# Nanobody swaps against a GIY-YIG nuclease family protein

The target was a GIY-YIG nuclease family protein from Chloroflexota.

Target sequence: MTAKGSYALVVRPERALEVQVGKLGLVQFPRGCYVYFGSALNGLDRRIQRHLQREKILRWHIDYLTSSAPVVEVWRIADGARWECVWARKAVEQAGVFVPARGFGSSDCRCHTHLVGLASRTRVNEFRRSLRKYGGAGGRGLDIRRTVL

Starting nanobody, numbered sequentially along the chain: EVQLVESGGGLVQPGGSLRLSCAASGFTFDDYPMSWVRQAPGKGLEWVATIFQDGDTKYYVDSVKGRFTISRDNAKKSLYLQMNSLRAEDTAVYYCARLKYFYIASSKVTDIDHRGQGTLVTVSS

Here is the predicted structure of the unmutated complex.
């Protein structure tokens, strides 16, 4: 049994991509920084390691993107909680956000998307820092670990 | 203090051309995809085109493809719409818009975060 938790994947295509994403169809990815949100009920680190592999059987929307552009950064928290929808909802409120395709990675929830695009690494860093806030003054911040690849 | 000011509208015959401009201020223009939306008399808002921060990635509603060109100048904080081969059905008030978010795989307007006062384009014989 391995840790359960939530993660985010940062993907940064060096140029615009056009990718067939399963049943979503042909999706445009302008040059920019993309953040994908997920949870793992059965092995957080194993799930993340699979996303880092370039060659794999394509199962989820994100697989089509990560096969075309590598993950450059991972955020993870191993607290057993499912933060992905909370993070996705916060992400769509960020300045300059755009959404490559409605329903990307969110077929099992009411979120607009679990993948957002942001204009710059600065915007991504600001967003990441905002996720660490958890409660009021006496509260503990979320222990979100960041790995730059 | 976000301000979007459109200009360049007017009366033109079918087949004619117009160039719309939008001056932006009060936000970091370079960080946002920017859009043109339009409203024909008695109708709802229709999305027309979006250009991304890179100035190269562009999307258009099908009815204007090949006739309209969106562009931007990030140094001047300006958005443009070159409209060629105009048709009567292009008659509308055109708005420069910053959308709350934009779904790239869809040509639908979701929410307008900010827009200008609009500029009227009339295409009539």
């Amino acid at each position: 049994m391995t840790a359960k938790g939530s993660y985010a994947l940062v993907v940064r295509p060096e140029r615009a991509l056009e990718v067939q994403v399963g049943k979503l169809g042909l999706v445009q990815f302008p040059r920019g920084c993309y953040v994908y949100f997920g949870s793992a009920l059965n092995g957080l680190d194993r799930r993340i390691q699979r996303h880092l592999q370039r060659e794999k059987i394509l199962r989820w929307h994100i697989d089509y993107l990560t096969s075309s552009a590598p993950v450059v950064e991972v955020w993870r928290i191993a607290d057993g909680a499912r933060w992905e929808c909370v993070w996705a909802r916060k992400a769509v409120e960020q300045a300059g956000v755009f959404v490559p395709a409605r329903g990307f990675g969110s077929s099992d929830c009411r979120c607009h998307t679990h993948l957002v695009g942001l204009a710059s690494r600065t915007r991504v860093n600001e967003f990441r820092r905002s996720l660490r806030k958890y409660g009021g003054a006496g509260g503990r911040g979320l222990d979100i670990r960041r790995t730059v690849l | 203090e976000v301000q979007l000011v459109e200009s360049g509208g007017g009366l033109v015959q079918p087949g004619g051309s117009l160039r719309l401009s939008c001056a932006a201020s009060g936000f970091t223009f370079d960080d946002y995809p920017m859009s043109w939306v339009r409203q024909a008399p008695g109708k709802g808002l229709e999305w027309v085109a979006t250009i991304f921060q890179d100035g190269d990635t562009k999307y258009y509603v099908d009815s204007v493809k090949g006739r309209f060109t969106i562009s931007r100048d990030n140094a001047k904080k300006s958005l443009y719409l070159q409209m060629n081969s105009l048709r009567a059905e292009d008659t509308a008030v055109y708005y420069c818009a910053r959308l709350k978010y934009f779904y790239i795989a869809s040509s639908k307007v979701t929410d307008i975060d900010h827009r200008g006062q609009g500029t009227l384009v009339t295409v009539s014989s």

All structures and binding effects described here were computed, and none were measured.

## The CDR3 loop

Round 1 made the swap Y101→V in CDR3, and predicted binding was greatly improved. The tyrosine had lain against target V97, V99 and H112, hydrogen bonding to the histidine. Valine kept only the V97 contact, but neighboring binder F102 gained a backbone hydrogen bond to target V97 and packing against F98. The smaller, β-branched residue probably let the loop settle along the target strand. This design became the reference.

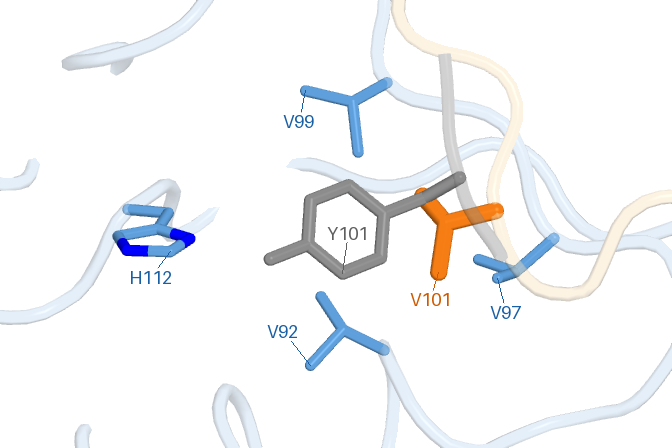
Y101→V, with the old side chain gray, the new one orange, and target V92, V97, V99 and H112 blue. The close-ups each come from a single predicted structure, whose polar contacts are dashed; the text goes by what most predictions agree on, which may be fewer bonds.

Round 2, R98→I + V101→Y in CDR3, came out far behind in the prediction. The restored tyrosine touched target V92, V99 and H112, while binder F102 lost its backbone bonds to target V97 and V99. Binder position 98 had no steady target contact either way. Undoing the earlier swap could explain the loss, though isoleucine may have contributed.

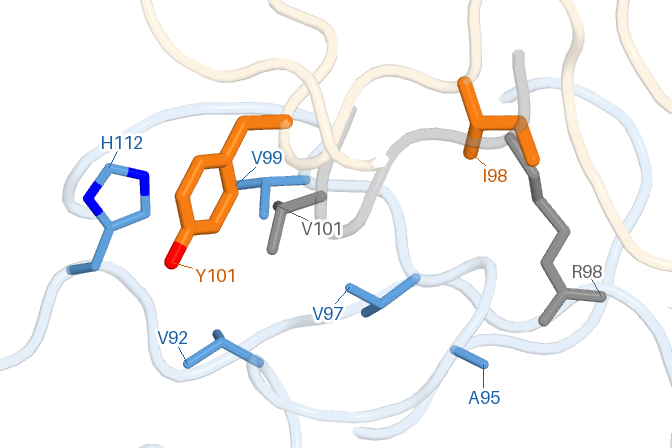
R98→I + V101→Y with target V92, A95, V97, V99 and H112.

## Across the three loops

In round 3, D31→A in CDR1 left predicted binding essentially unchanged. Aspartate had only grazed target A119 and S120, and alanine similarly brushed A119 and R123. The carboxylate appeared dispensable, but the reference kept it.

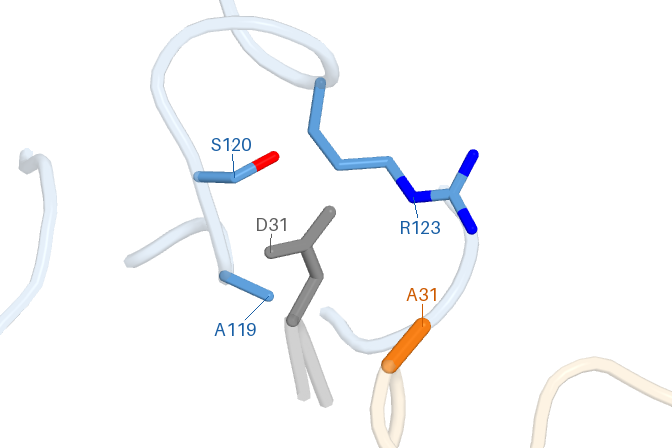
D31→A beside target A119, S120 and R123.

Round 4 tried F102→R in CDR3, which was computed to be unfavorable. Arginine retained the backbone bond to target V99 but lost the one to V97, along with the packing against F98. A flexible, charged side chain probably suited that aromatic neighbor less well than a phenyl ring.

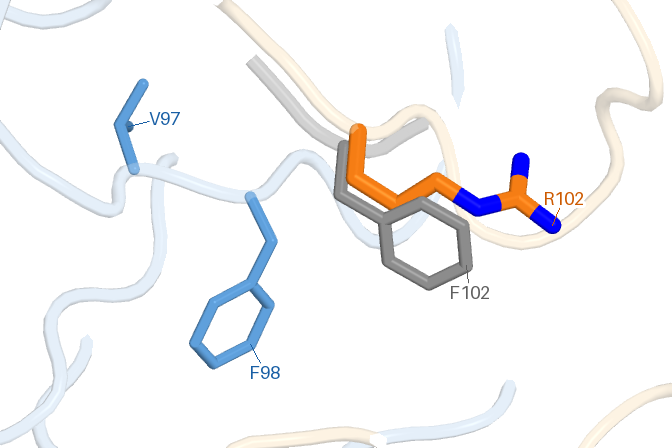
F102→R beside target V97 and F98.

With F52→R in CDR2, round 5 sharply reduced predicted binding. Phenylalanine had rested against target P30 and F98, whereas the arginine variant could not be placed reliably. Putting a charge on that nonpolar patch was a plausible cause, though there were no dependable new contacts to inspect.

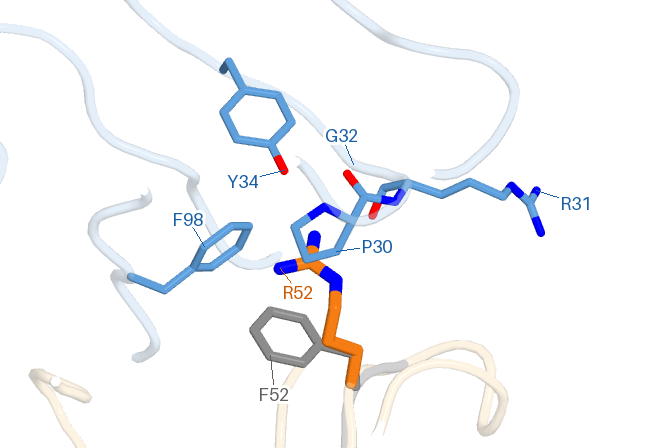
F52→R laid onto the earlier design's pose, with target P30, R31, G32, Y34 and F98.

Round 6 brought D31→N to CDR1 and came out level in the prediction. Asparagine skimmed target G96, A119 and R123, as loosely engaged as the aspartate had been. Removing the charge again seemed to matter little.

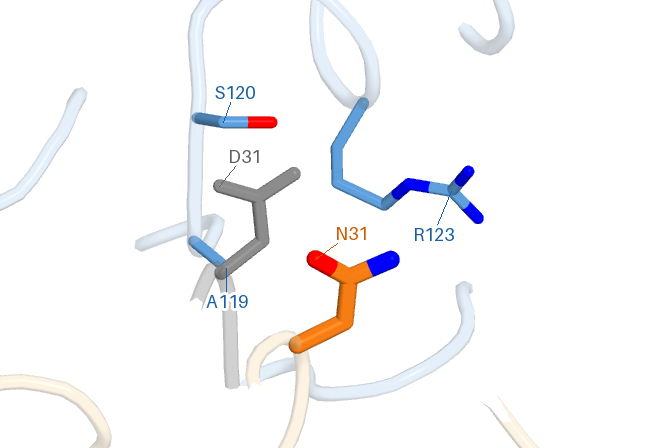
D31→N with target A119, S120 and R123.

The CDR2 swap F52→V in round 7 was computed to be neutral. Valine still reached target P30 and F98. Binder F102 and I104 lost contact with target F98, while binder Q53 picked it up and hydrogen bonded to the target G96 backbone. These shifts may have balanced out, and the reference kept F52.

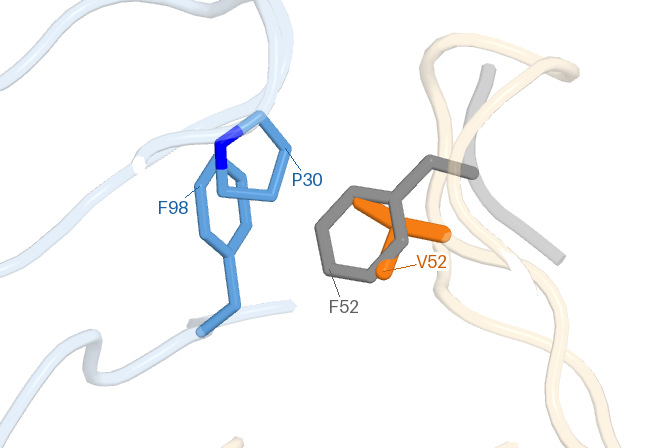
F52→V beside target P30 and F98.

Round 8, Y103→K in CDR3, reduced predicted binding. Tyrosine had leaned on target V99 and R102 and hydrogen bonded to H112. Lysine touched V99 and H112 but lost that bond and the R102 contact. A positive charge probably made a poorer neighbor for the target arginine than an aromatic ring did.

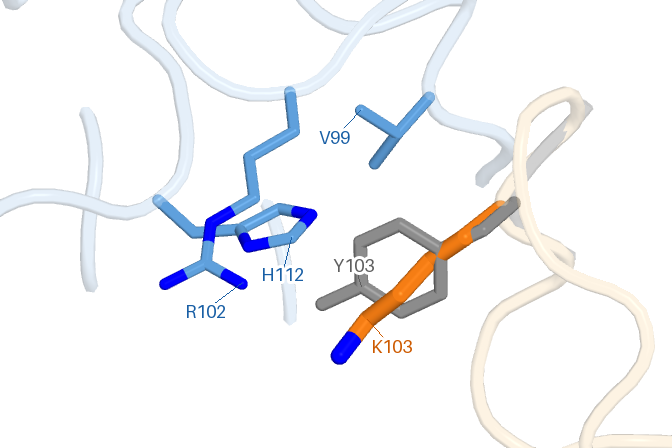
Y103→K with target V99, R102 and H112.

After D31→S in round 9, predicted binding was about the same. Serine made only glancing contact with target A119 and R123. Like alanine and asparagine, it suggested a tolerant CDR1 position at the rim, and none of these was carried forward.

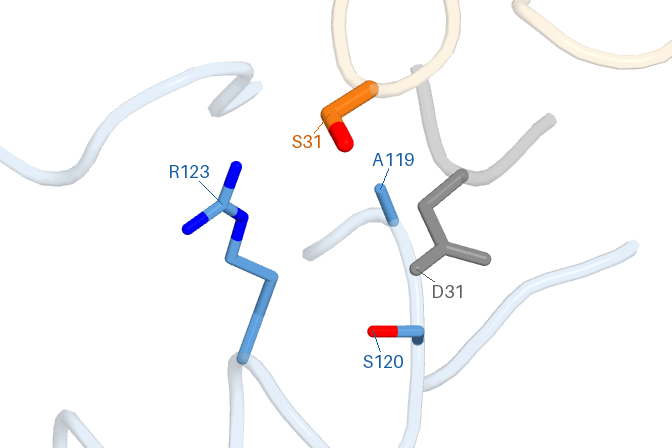
D31→S near target A119, S120 and R123.

Round 10 combined F52→Y + Q53→Y in CDR2 and finished even with the reference in the prediction. Binder Y52 kept the contacts with target P30 and F98. Binder Y53 traded glutamine's hydrogen bond to the target A119 backbone for bonds to the G96 and F98 backbones, also nestling against those residues, L118 and A119. Meanwhile, binder I104 lost its hold on target P30, V99 and P100, so losses in CDR3 may have offset gains in CDR2.

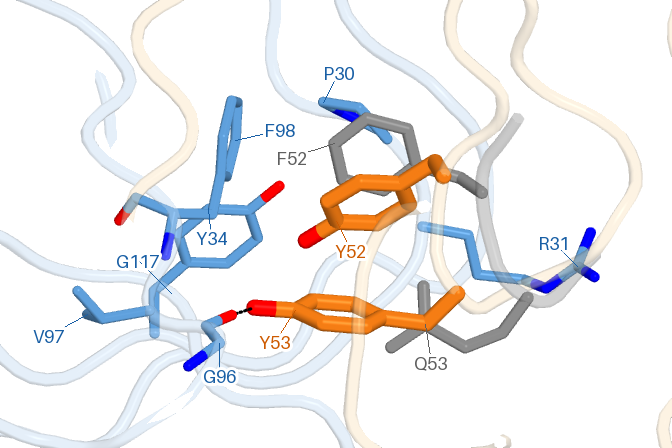
F52→Y + Q53→Y among target residues including P30, R31, G96 and F98.

In round 11, the CDR3 pair Y103→E + I104→K was computed to be strongly unfavorable. Glutamate kept the target V99 contact and H112 hydrogen bond, and formed a salt bridge with R102. Lysine hydrogen bonded to target Q28 but gave up isoleucine's packing against P30, F98 and P100 and its backbone bond to V99. Losing that nonpolar anchor probably outweighed the new polar contacts, although neither swap was tested alone.

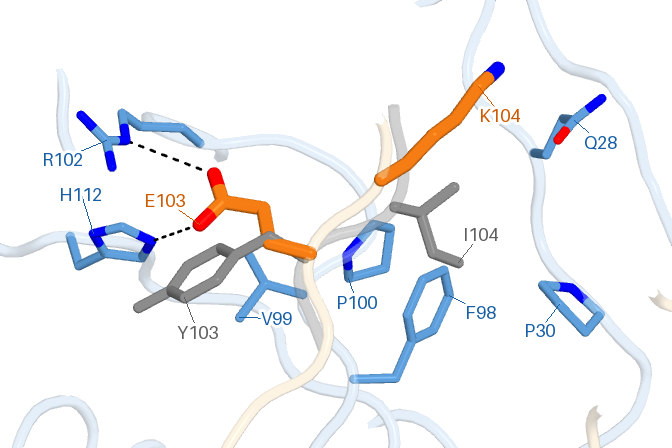
Y103→E + I104→K with target Q28, P30, F98, V99, P100, R102 and H112.

Round 12 paired D31→S + F52→Y across CDR1 and CDR2 and fell far behind in the prediction. No reliable pose emerged, leaving the fate of the contacts with target P30 and F98 unknown. Since the serine had been neutral alone, suspicion fell on the tyrosine or the combination.

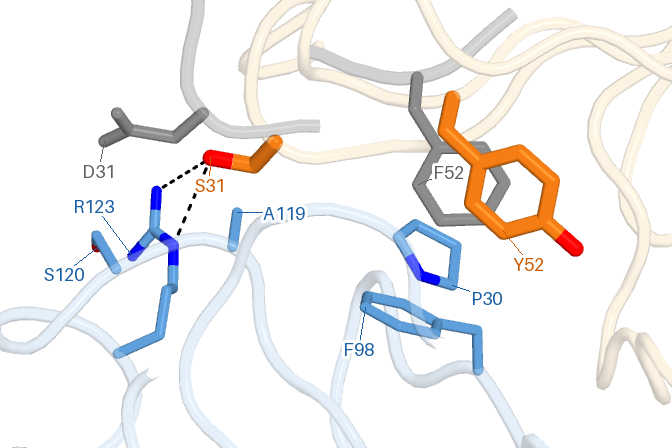
D31→S + F52→Y with target P30, F98, A119, S120 and R123.

For round 13, D113→I near the end of CDR3 greatly reduced predicted binding. The aspartate had made no persistent target contact, and the variant had no trustworthy placement, so contacts did not explain the result. The aspartate may have supported the loop's own shape.

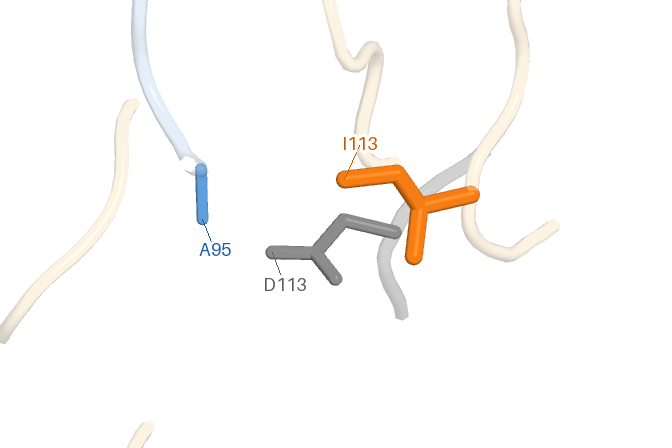
D113→I with target A95.

Round 14 tested F52→Y alone, and it was computed to be highly unfavorable. The ring still met target P30 and F98, but binder Y103 lost its hydrogen bond to target H112. That change hardly explained so large a drop. The added hydroxyl may have disturbed the fit in a way that Q53→Y had compensated for in round 10.

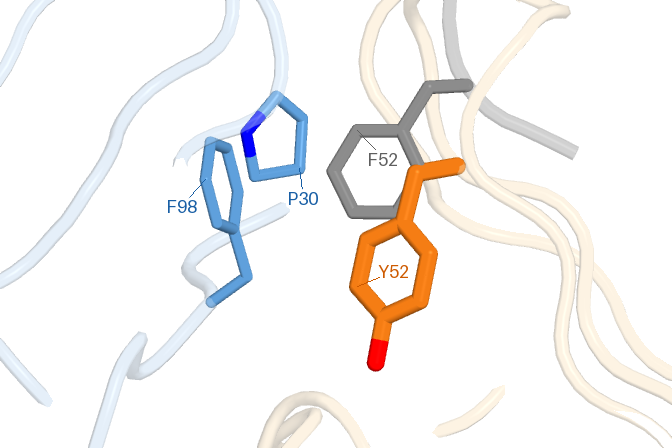
F52→Y beside target P30 and F98.

## Around target G96 to P100

Round 15 introduced P33→L in CDR1 and came out ahead in the prediction. Proline had scarcely reached target G96, whereas leucine packed against both G96 and F98. Binder D54 also gained a salt bridge with target R31. The longer nonpolar side chain probably filled space beside the strand. The reference now carried L33 and V101.

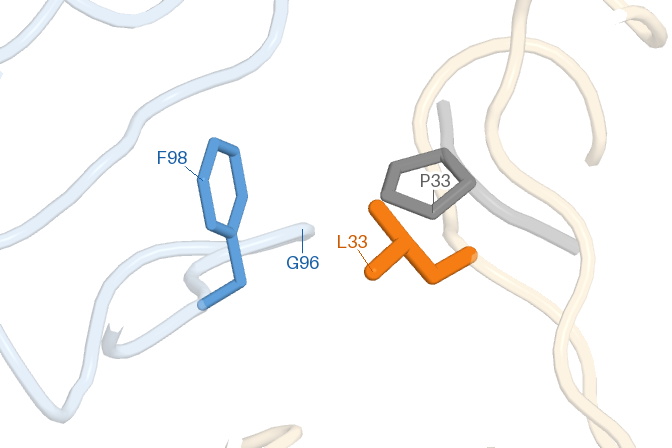
P33→L beside target G96 and F98.

With L33→H + Y103→F in CDR1 and CDR3, round 16 left predicted binding about unchanged. Histidine kept the target G96 contact and exchanged F98 packing for a hydrogen bond to the V97 backbone. Phenylalanine lay against target V99, R102 and H112 without tyrosine's hydrogen bond. The ring may therefore have mattered more than the hydroxyl, though opposing effects could have canceled. Neither swap was kept.

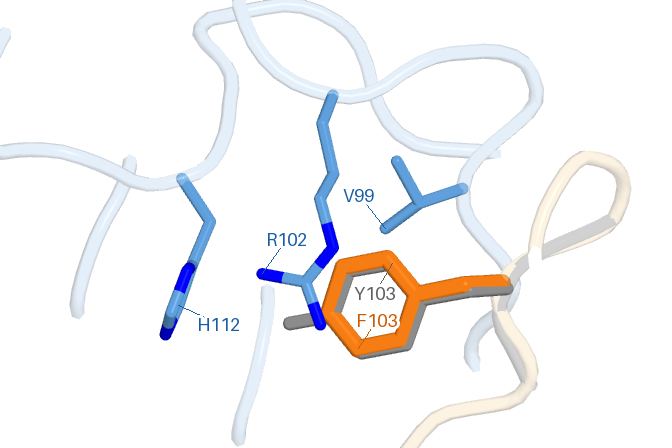
Y103→F with target V99, R102 and H112.

Round 17, F52→L + I104→L in CDR2 and CDR3, landed far behind in the prediction. Binder L52 kept target P30 but lost F98, and binder D31 lost a salt bridge with target R123. Binder L104 preserved isoleucine's contacts and added packing against target V99. Side-chain shape apparently mattered even among nonpolar residues, but the loss could not be assigned to either swap.

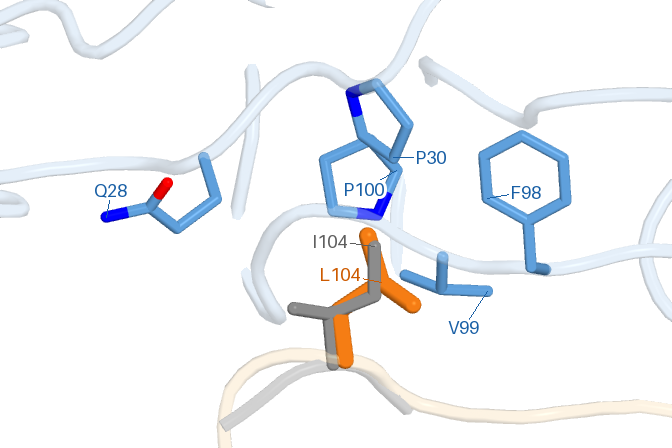
I104→L with target Q28, P30, F98, V99 and P100.

In round 18, L33→F + D111→N in CDR1 and CDR3 improved predicted binding. Phenylalanine added target V97 to leucine's G96 and F98 contacts, while binder position 111 had no lasting target contact before or after. Binder D31 gained hydrogen bonds to target S120 and R123, although the salt bridges to target R123 and R31 disappeared, as did binder F102's packing against target F98. Broader coverage of the strand by the new ring was a plausible explanation, but an indirect effect of asparagine could not be excluded. Both swaps entered the reference.

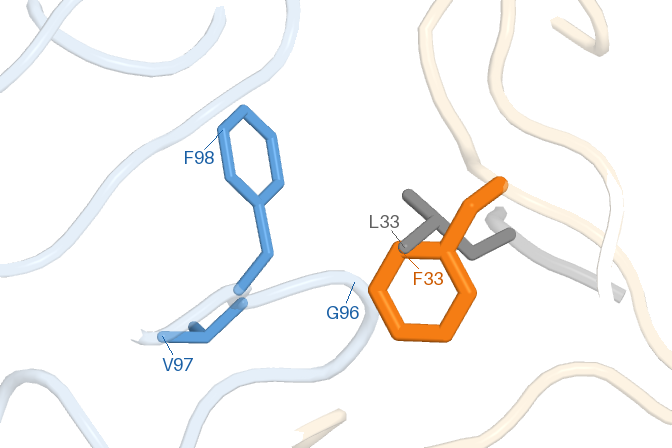
L33→F beside target G96, V97 and F98.

## The whole interface

The best design carried P33→F + Y101→V + D111→N and came out far ahead of the starting nanobody in the prediction, with a confidently modelled interface.

Final sequence: EVQLVESGGGLVQPGGSLRLSCAASGFTFDDYFMSWVRQAPGKGLEWVATIFQDGDTKYYVDSVKGRFTISRDNAKKSLYLQMNSLRAEDTAVYYCARLKVFYIASSKVTNIDHRGQGTLVTVSS

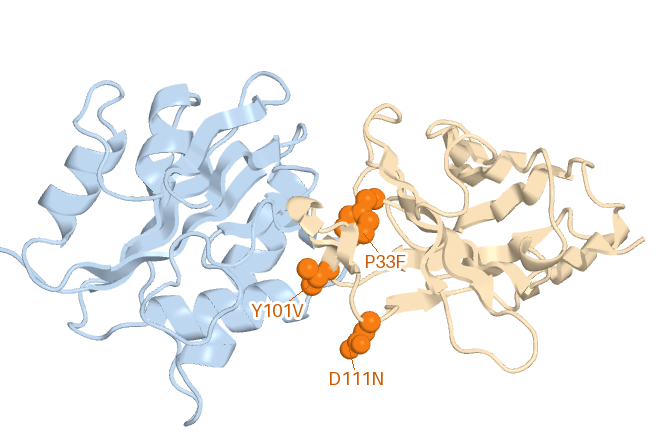
The final complex, with the target pale blue, the binder pale orange and the side chains changed from the start as orange spheres.

The predictions favored a binder whose CDR3 backbone paired with target G96 through P100, using binder L99, K100, F102, I104 and A105. Along that loop, they preferred compact valine over tyrosine at 101, phenylalanine over arginine at 102, and an aromatic ring at 103. Isoleucine looked safest at 104, although its replacements were only tested in pairs.

Around target P30, G96 and F98, they favored nonpolar coverage, with a larger hydrophobic side chain at binder 33 and phenylalanine or valine at binder 52. Binder 31 tolerated alanine, asparagine and serine. The predictions argued against charges at binder 52 and 102 to 104, against tyrosine at 52 without tyrosine at 53, and against replacing D113 with isoleucine.